# Exploring an antibody interface with a HicA toxin

The target is a HicA family toxin from a type II toxin-antitoxin system of Campylobacter concisus.

Target sequence: MPYEDRVDKLVKKIRKSIKNVRFDDLKKILEAIGYDCIKRNTGSHHTFRKEGHLPLVIPKANPVNPAYVRIVLEVYDNHTSL

The site follows a helical stretch from target Pro66 to His79 and continues into the tail ending at Leu82. It also includes a loop and strand from His53 to Val57.

The binder is an antibody Fv, numbered sequentially along each chain. Its residues are marked heavy or light, and its binding loops are called CDRs.

Starting sequences: VH: QVQLVQSGAEVKKPGSSVKVSCKASGGTFRNYTYSWVRQAPGQGLEWMGSIRPRYGTTNYAQKFQGRVTITADESTSTAYMELSSLRSEDTAVYYCARIYIAALLHWGQGTLVTVSS VL: DIQMTQSPSSVSASVGDRVTITCRASQGSDIFVNWYQQKPGKAPKLLIYAASNLLSGVPSRFSGSGSGTDFTLTISSLQPEDFATYYCQQDDKPITFGQGTKVEIK

Predicted complex (target, then binder):
């Protein structure tokens, strides 16, 4: 499936249940809307940056705290043209 | 730049309704969630409700359920908040704000609504 | 609904003092807190989002921390322009605010 189609389905799945979401799923969503994941030298936290937007700092955990999931879903909605 | 411009101050009688507008510019209107927050004189901030124009979905604070109606018009990029059955304790500044990264980043200038007989 | 209890209600402090404001959520470990500054006659301004992230342009003397139910805003060295009321806000549905902390400069 095209990458865009896969991310849209992933987003729809996550909206139904925000508990038990994997870090890599959030990473895929953010990268699909143009964020770059910036490695940290020592931490479990990853910084996602996009020019003109506030950065997101998300711990690499499975599952991710639902508060981060809510943030990513809102940011996704901010960037979609649909 | 993102700008939220609200309608002007209003003086209302008890039992009437008020409808405040919030015109958004900058960005794609339907892509954001808009919240309404009020502040009575000398008091704190009180969230009233929100709307997602893309989905037409609303959420209301329990305190205002049944009295508040939040709507959006995509053609004019304008959100609205209507509060009915006004009482003197509804005298407040009413703000619209746009959510970004789960925070209220952009705020309108506020609209004073005074409820008096 | 999650209630946010903010303390203190007010603080009188001198320029250069360290000021600490706390917010406690009535329940939940799945929330973050945003912090706002409000000056008289103005709309609130976001300072800190998602507990600890400083908004661009906010001075580094402001910091946020906390998780679970306990959250803190710290001003490490109070300046005259920091005279304002500060609010915490939790980001779950429904959104709720703390009652505010008024910071007064002696």
């Amino acid at each position: 499936m095209p990458y865009e189609d896969r991310v849209d389905k992933l987003v729809k799945k996550i909206r139904k249940s925000i508990k038990n979401v994997r870090f890599d799923d959030l990473k895929k969503i953010l990268e699909a809307i143009g964020y770059d994941c910036i490695k940290r030298n020592t931490g479990s936290h990853h910084t996602f940056r996009k020019e003109g937007h506030l950065p997101l700092v998300i711990p690499k955990a499975n599952p991710v705290n639902p508060a981060y999931v809510r943030i990513v879903l809102e940011v996704y909605d901010n960037h979609t043209s649909l | 730049q993102v700008q939220l411009v609200q309608s002007g101050a209003e003086v209302k009688k008890p039992g009437s309704s008020v409808k405040v507008s919030c015109k958004a510019s900058g960005g794609t209107f339907r892509n954001y969630t808009y919240s309404w927050v009020r502040q009575a004189p000398g008091q704190g901030l009180e969230w009233m409700g929100s709307i997602r124009p893309r989905y037409g979905t609303t959420n209301y604070a329990q305190k205002f359920q049944g009295r508040v109606t939040i709507t959006a018009d995509e053609s004019t990029s304008t959100a609205y908040m209507e509060l009915s059955s006004l009482r003197s304790e509804d005298t407040a500044v009413y703000y619209c704000a746009r959510i970004y990264i789960a925070a209220l980043l952009h705020w309108g200038q506020g609209t004073l609504v005074t409820v008096s007989s | 609904d999650i209630q946010m209890t903010q303390s203190p209600s007010s603080v009188s402090a001198s320029v250069g003092d360290r000021v600490t404001i706390t917010c406690r959520a009535s329940q939940g470990s799945d929330i973050f807190v945003n912090w706002y500054q409000q000056k008289p006659g103005k709309a609130p301004k976001l300072l800190i989002y998602a507990a600890s992230n400083l908004l661009s342009g906010v001075p580094s003397r402001f910091s946020g921390s906390g998780s679970g139910t306990d959250f803190t805003l710290t001003i490490s060295s109070l300046q005259p322009e920091d005279f304002a009321t500060y609010y915490c806000q939790q980001d779950d549905k429904p959104i709720t605010f703390g009652q505010g902390t008024k910071v007064e400069i002696k």

Each step is compared with the baseline, the best design so far. All structures and binding outcomes here are computed predictions, not measurements.

## 1. What does heavy p.Tyr32Lys do?

Heavy Tyr32, in CDR-H1, rests against target Asn78.

Prediction: Binding is expected to weaken greatly, and the antibody can no longer be placed confidently. This spot may prefer a neutral ring to a flexible, positive side chain. Tyrosine stays.

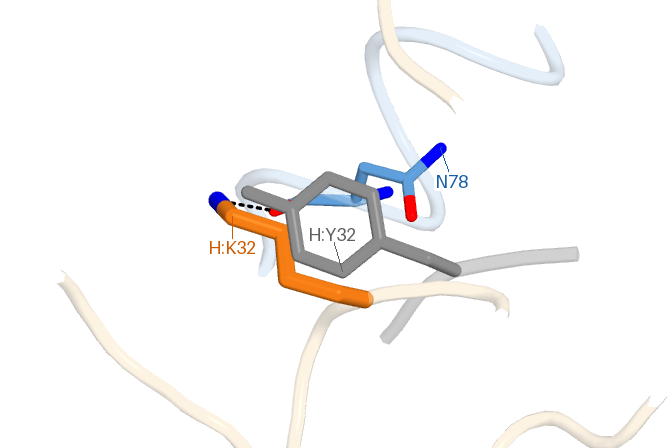
Heavy p.Tyr32Lys beside target Asn78, with the old side chain gray, the new one orange and the target blue. Here and below, any dashes link polar atoms that lie close in one sampled model; the text follows the consensus of the predictions, so the two can differ.

## 2. How do heavy p.Arg52Lys, p.Ile99Ser and p.Ile101Gly fare together?

Heavy Arg52, in CDR-H2, forms salt bridges with target Glu74 and Asp77, close to the like-charged target Arg15. In CDR-H3, heavy Ile99 touches target Glu74, and heavy Ile101 meets target Leu54 and Leu56.

Prediction: The trio is predicted to weaken binding and is dropped. Lysine bridges only to target Glu74, serine makes little contact, and glycine trades the leucine contacts for a backbone hydrogen bond to target Asn78. Lost packing and charge pairing could both contribute.

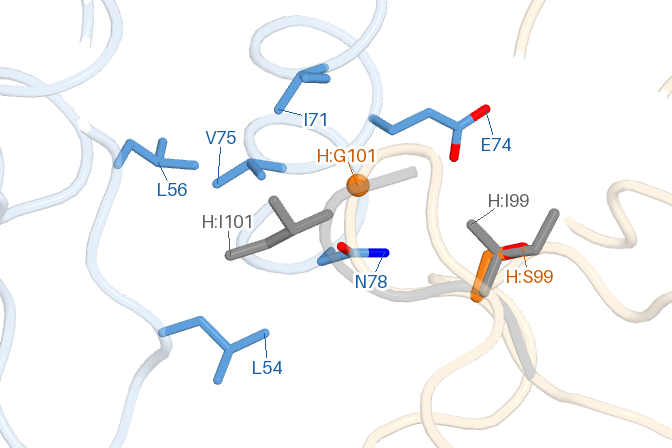
Heavy p.Ile101Gly and p.Ile99Ser with target Leu54, Leu56, Glu74 and Asn78.

## 3. What follows from heavy p.Tyr100Gln?

Heavy Tyr100, in CDR-H3, lies against target His53 and Leu54 and hydrogen-bonds to the histidine.

Prediction: Modelled binding is about the same, so the baseline stands. Glutamine gives up those contacts and only grazes target Glu74. The contacts do not explain why this costs so little.

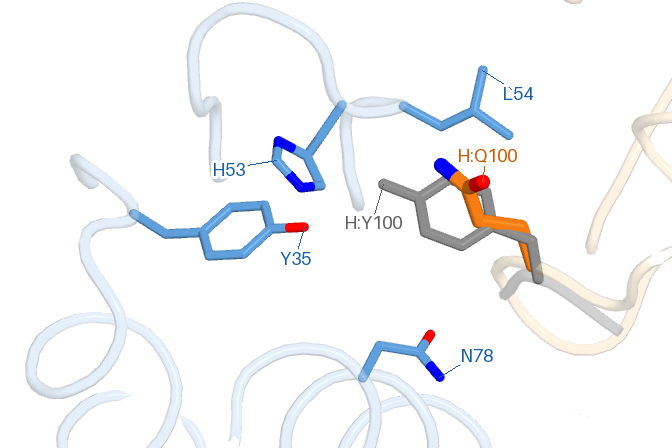
Heavy p.Tyr100Gln with target Tyr35, His53, Leu54 and Asn78.

## 4. What happens with light p.Asn53Asp?

Light Asn53, in CDR-L2, just reaches target Val57.

Prediction: This replacement is predicted to weaken binding sharply, leaving no reliable model of the complex. The two side chains are similar in shape, so the likely problem is a negative charge beside a hydrophobic strand. Asparagine is retained.

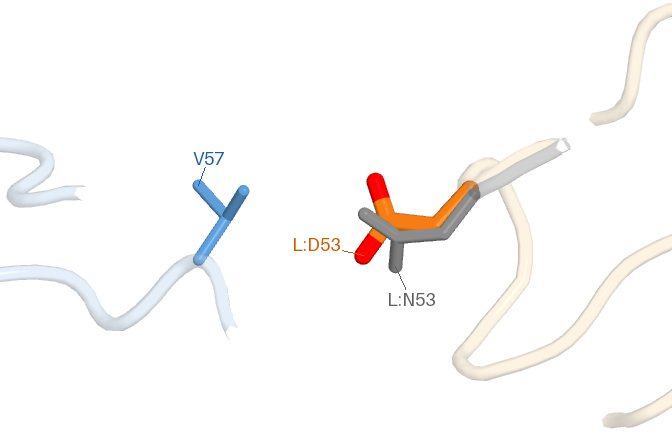
Light p.Asn53Asp, laid onto the earlier design's pose, beside target Val57.

## 5. What does heavy p.Arg54Ile change?

Heavy Arg54, in CDR-H2, hydrogen-bonds to the backbone of target Thr80 and Leu82 and leans on the latter.

Prediction: Binding is predicted to hold steady, and the baseline is unchanged. Isoleucine still touches target Leu82 but cannot make the hydrogen bonds. Those bonds may bring little net benefit, perhaps because water competes for them.

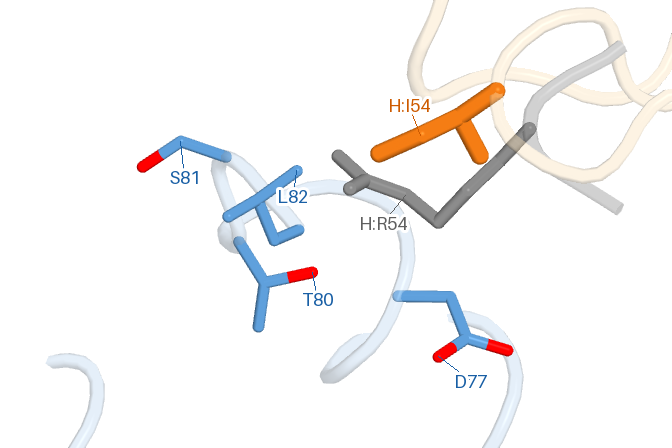
Heavy p.Arg54Ile with target Asp77, Thr80, Ser81 and Leu82.

## 6. How does light p.Asp91Asn fare?

Light Asp91, in CDR-L3, forms a salt bridge with target Arg70.

Prediction: Asparagine is predicted to strengthen binding and joins the baseline. It only brushes target Ala67 and Arg70, so contacts alone do not explain the gain. With light Asp92 already paired to that arginine, a second acid may cost more to strip of water than it repays.

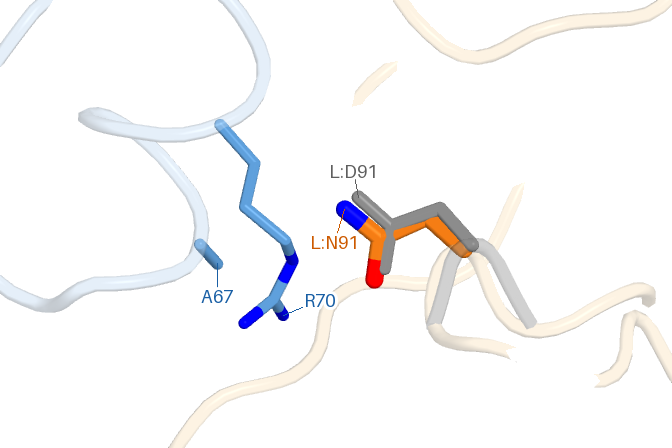
Light p.Asp91Asn with target Ala67 and Arg70.

## 7. What comes of heavy p.Arg54Lys?

In the current baseline, heavy Arg54 hydrogen-bonds to the backbone of target Asp77 and Thr80, and to the threonine's side chain.

Prediction: The replacement is predicted to strengthen binding and is carried forward. Lysine keeps those bonds, adds a salt bridge to target Asp77 and touches target Ser81. The backbone of heavy Ala102 also gains a hydrogen bond to target Glu74. The shorter side chain may position its charge better.

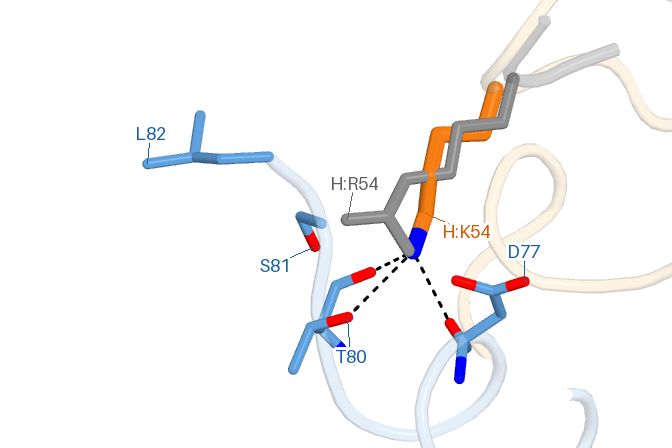
Heavy p.Arg54Lys with target Asp77, Thr80, Ser81 and Leu82.

## 8. What does light p.Phe32Ile do?

Light Phe32, in CDR-L1, covers target Ala67, Tyr68 and Ile71, a hydrophobic patch on the helix.

Prediction: Little change in binding is expected, so phenylalanine stays. Isoleucine reaches the same residues, suggesting that the patch does not require an aromatic partner.

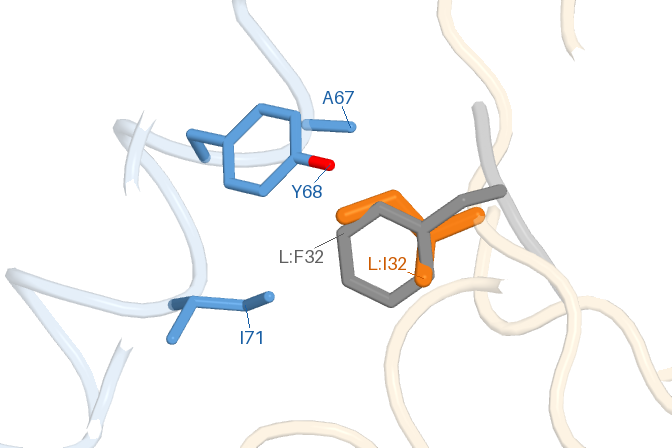
Light p.Phe32Ile with target Ala67, Tyr68 and Ile71.

## 9. What does light p.Phe32Leu do?

Leucine now replaces the same ring over target Ala67, Tyr68 and Ile71.

Prediction: Binding is predicted to strengthen, and leucine enters the baseline. It touches target Ala67 and Tyr68 but no longer Ile71, so added contact is not the explanation. Leucine branches farther from the backbone than isoleucine and is smaller than phenylalanine, which may give an easier fit.

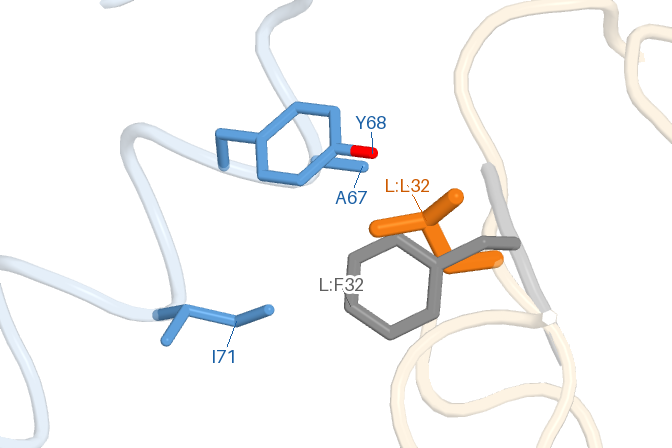
Light p.Phe32Leu with target Ala67, Tyr68 and Ile71.

## 10. How do heavy p.Ala102Leu, light p.Leu55Ala and light p.Asp92Gly combine?

Heavy Ala102, in CDR-H3, touches target Ile71. Light Leu55, in CDR-L2, meets target Leu54, while light Asp92, in CDR-L3, lies against target Arg70 in a salt bridge.

Prediction: Together they are predicted to strengthen binding, and all three are kept. Heavy Leu102 spans target Arg70, Ile71 and Glu74, while both smaller light residues nearly lose contact. Nearby, heavy Ile101 reaches target Ile71, and heavy Tyr100 shifts its hydrogen bond from target His53 to Tyr35. Fuller packing on the helix is a plausible cause, though no single replacement can be credited.

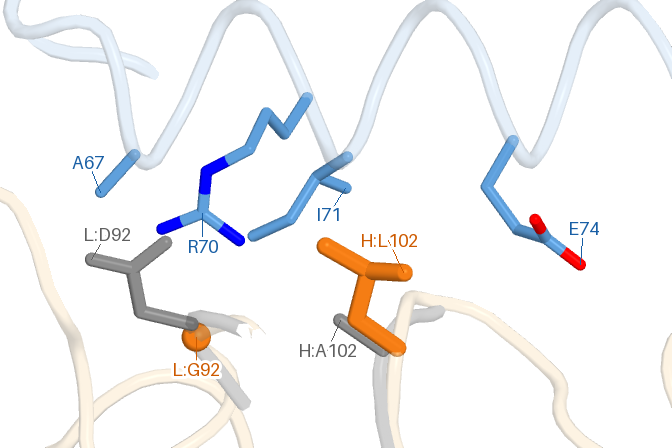
Heavy p.Ala102Leu and light p.Asp92Gly with target Ala67, Arg70, Ile71 and Glu74.

## 11. What happens with heavy p.Tyr32Arg?

Heavy Tyr32 still sits against target Asn78.

Prediction: Arginine is predicted to weaken binding and is set aside. It keeps that contact, but neighbouring heavy Asn31 loses hydrogen bonds to target Asn78 and Ser81. As with lysine, a long positive side chain may unsettle CDR-H1.

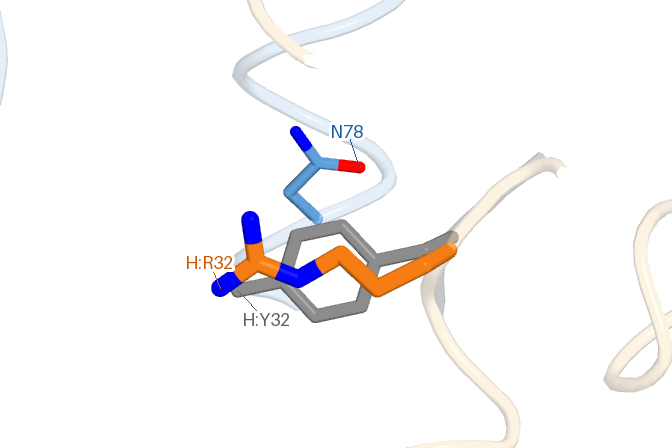
Heavy p.Tyr32Arg beside target Asn78.

## 12. How does light p.Ile31Val fare?

Light Ile31, in CDR-L1, makes only glancing contact with target Ala67 and Arg70.

Prediction: Computed binding hardly moves, and isoleucine remains. Valine is just as peripheral, so the missing carbon probably does little at the interface.

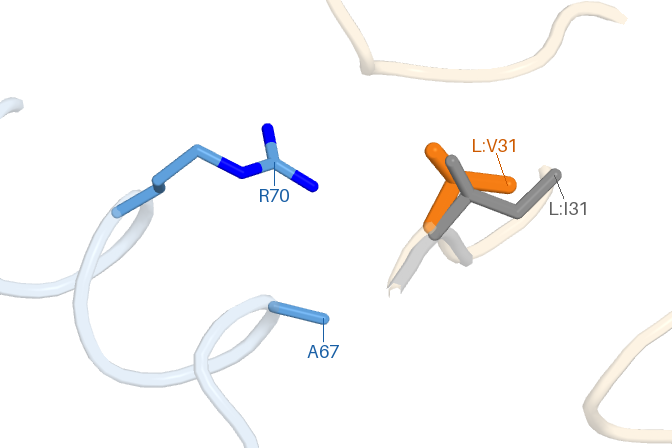
Light p.Ile31Val with target Ala67 and Arg70.

## 13. How do heavy p.Arg52Leu, heavy p.Leu102Phe and light p.Ile31Val combine?

Heavy Arg52 pairs with target Glu74 and Asp77. Heavy Leu102 covers target Arg70, Ile71 and Glu74, and light Ile31 skims target Ala67 and Arg70.

Prediction: The combination is predicted to weaken binding greatly and is discarded. Heavy Leu52 finds no stable partner, and heavy Lys54 loses its salt bridge to target Asp77 along with some tail contacts. Phenylalanine and valine touch the same residues as their predecessors. Lost charge pairing is a likely cause, but the ring's bulk may also contribute.

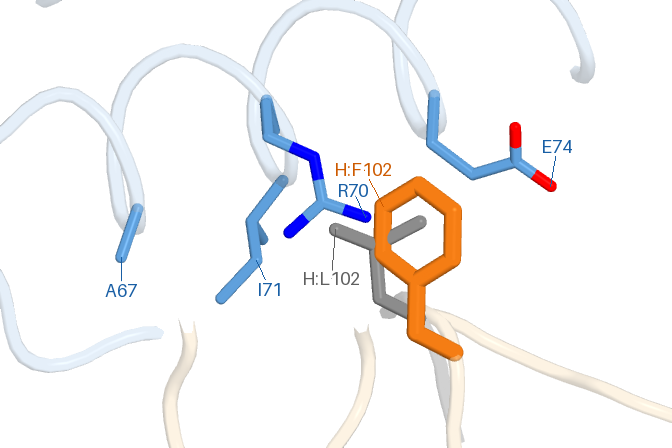
Heavy p.Leu102Phe with target Ala67, Arg70, Ile71 and Glu74.

## 14. What comes of heavy p.Tyr55Arg, heavy p.Ile99Glu and light p.Gly92Asp?

Heavy Tyr55, in CDR-H2, rests on target Asp77 and Leu82 and hydrogen-bonds to the aspartate. Heavy Ile99 touches target Glu74, and light Gly92 scarcely reaches target Arg70.

Prediction: Binding is expected to stay level, so none is adopted. Heavy Arg55 forms a salt bridge with target Asp77, and light Asp92 with target Arg70. However, the new arginine sits near target Arg15 and the new glutamate near target Glu74, so attraction and repulsion may cancel.

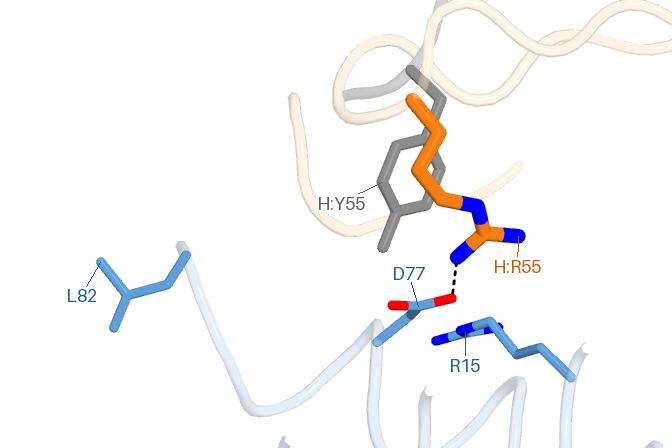
Heavy p.Tyr55Arg with target Arg15, Asp77 and Leu82.

## 15. What does light p.Ser56Asp change?

Light Ser56, in CDR-L2, is only just in touch with target Leu54.

Prediction: No clear shift in binding is predicted, and serine stays. Aspartate settles against target Leu54, while heavy Lys54 loses contact with target Leu82. The charge may be tolerated because this edge position stays exposed to water.

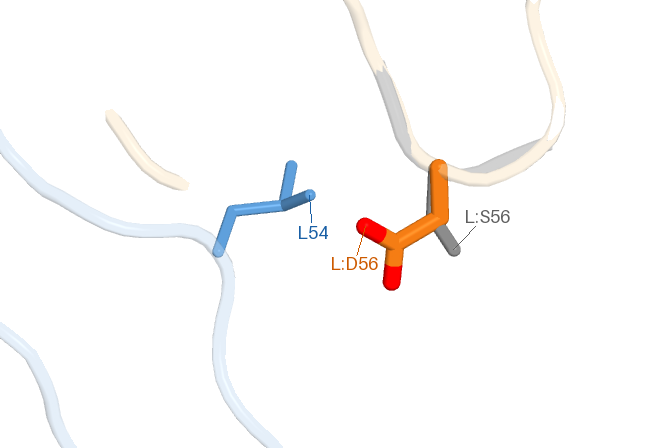
Light p.Ser56Asp beside target Leu54.

## 16. What follows from light p.Gly92Phe?

Light Gly92 has no side chain and makes minimal contact with target Arg70.

Prediction: Modelled binding is essentially unchanged, so glycine remains. The ring lies against target Arg70, but that extra contact apparently offers little net benefit.

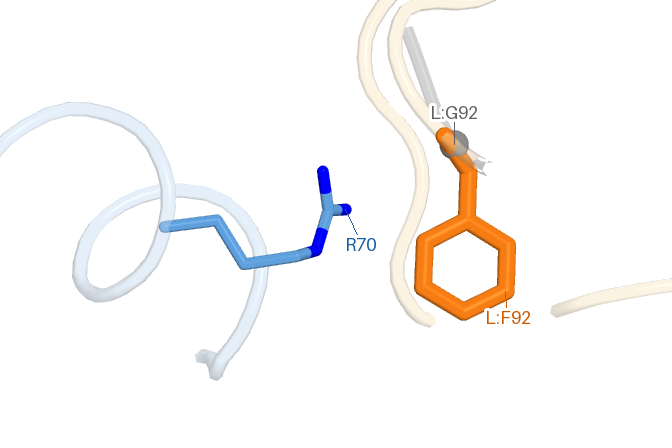
Light p.Gly92Phe beside target Arg70.

## 17. What does heavy p.Leu102Tyr do?

Heavy Leu102 sits on the target helix at Arg70, Ile71 and Glu74.

Prediction: Tyrosine is predicted to weaken binding, so leucine is kept. The ring meets the same residues, and heavy Tyr55 gains a hydrogen bond to target Arg15, but heavy Ile101 loses contact with target Ile71. A bulky ring may crowd CDR-H3, which would also fit step 13.

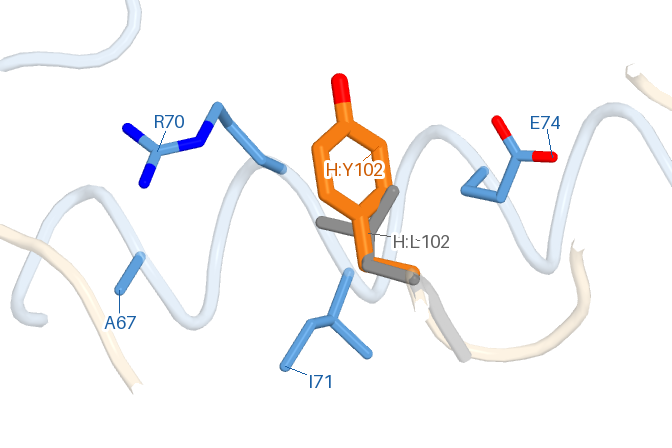
Heavy p.Leu102Tyr with target Ala67, Arg70, Ile71 and Glu74.

## The resulting design

The best design is the baseline from step 10. It carries heavy p.Arg54Lys and p.Ala102Leu, with light p.Phe32Leu, p.Leu55Ala, p.Asp91Asn and p.Asp92Gly. Together these are predicted to strengthen binding greatly over the start, and the interface is modelled with confidence.

Final sequences: VH: QVQLVQSGAEVKKPGSSVKVSCKASGGTFRNYTYSWVRQAPGQGLEWMGSIRPKYGTTNYAQKFQGRVTITADESTSTAYMELSSLRSEDTAVYYCARIYILALLHWGQGTLVTVSS VL: DIQMTQSPSSVSASVGDRVTITCRASQGSDILVNWYQQKPGKAPKLLIYAASNLASGVPSRFSGSGSGTDFTLTISSLQPEDFATYYCQQNGKPITFGQGTKVEIK

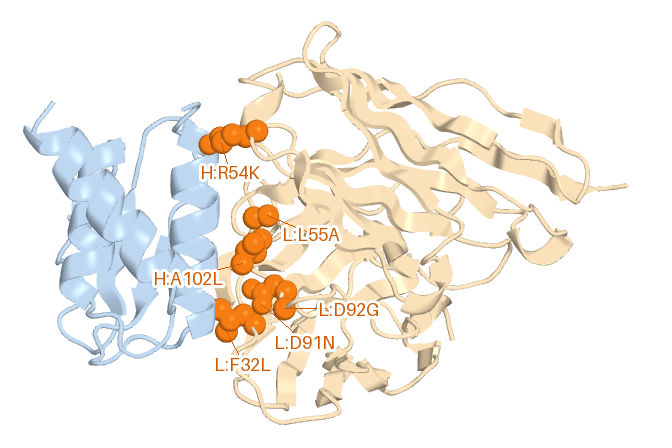
The final complex, with the target pale blue, the binder pale orange and side chains that differ from the start as orange spheres.

## What this target wants from a binder

The predictions favor positive side chains facing target Glu74 and Asp77. Heavy Arg52 reaches both acids, while heavy Lys54 links the aspartate to the target's tail. Around target Asn78, they favor neutral partners: heavy Asn31 for hydrogen bonds and heavy Tyr32 for packing.

On the hydrophobic surfaces, they favor medium-sized aliphatic side chains. Heavy Ile101 covers target Leu54, Leu56 and Ile71, heavy Leu102 spans the helix, and light Leu32 meets target Ala67 and Tyr68. Target Arg70 does not appear to need a salt bridge: asparagine does better than aspartate at light position 91, and light position 92 accepts glycine or phenylalanine.

The predictions argue against positive residues at heavy position 32, aspartate at light position 53, and tyrosine, or perhaps any large ring, at heavy position 102. Giving up heavy Arg52 or trimming the CDR-H3 isoleucines also looks unfavorable, although that evidence comes only from combined replacements.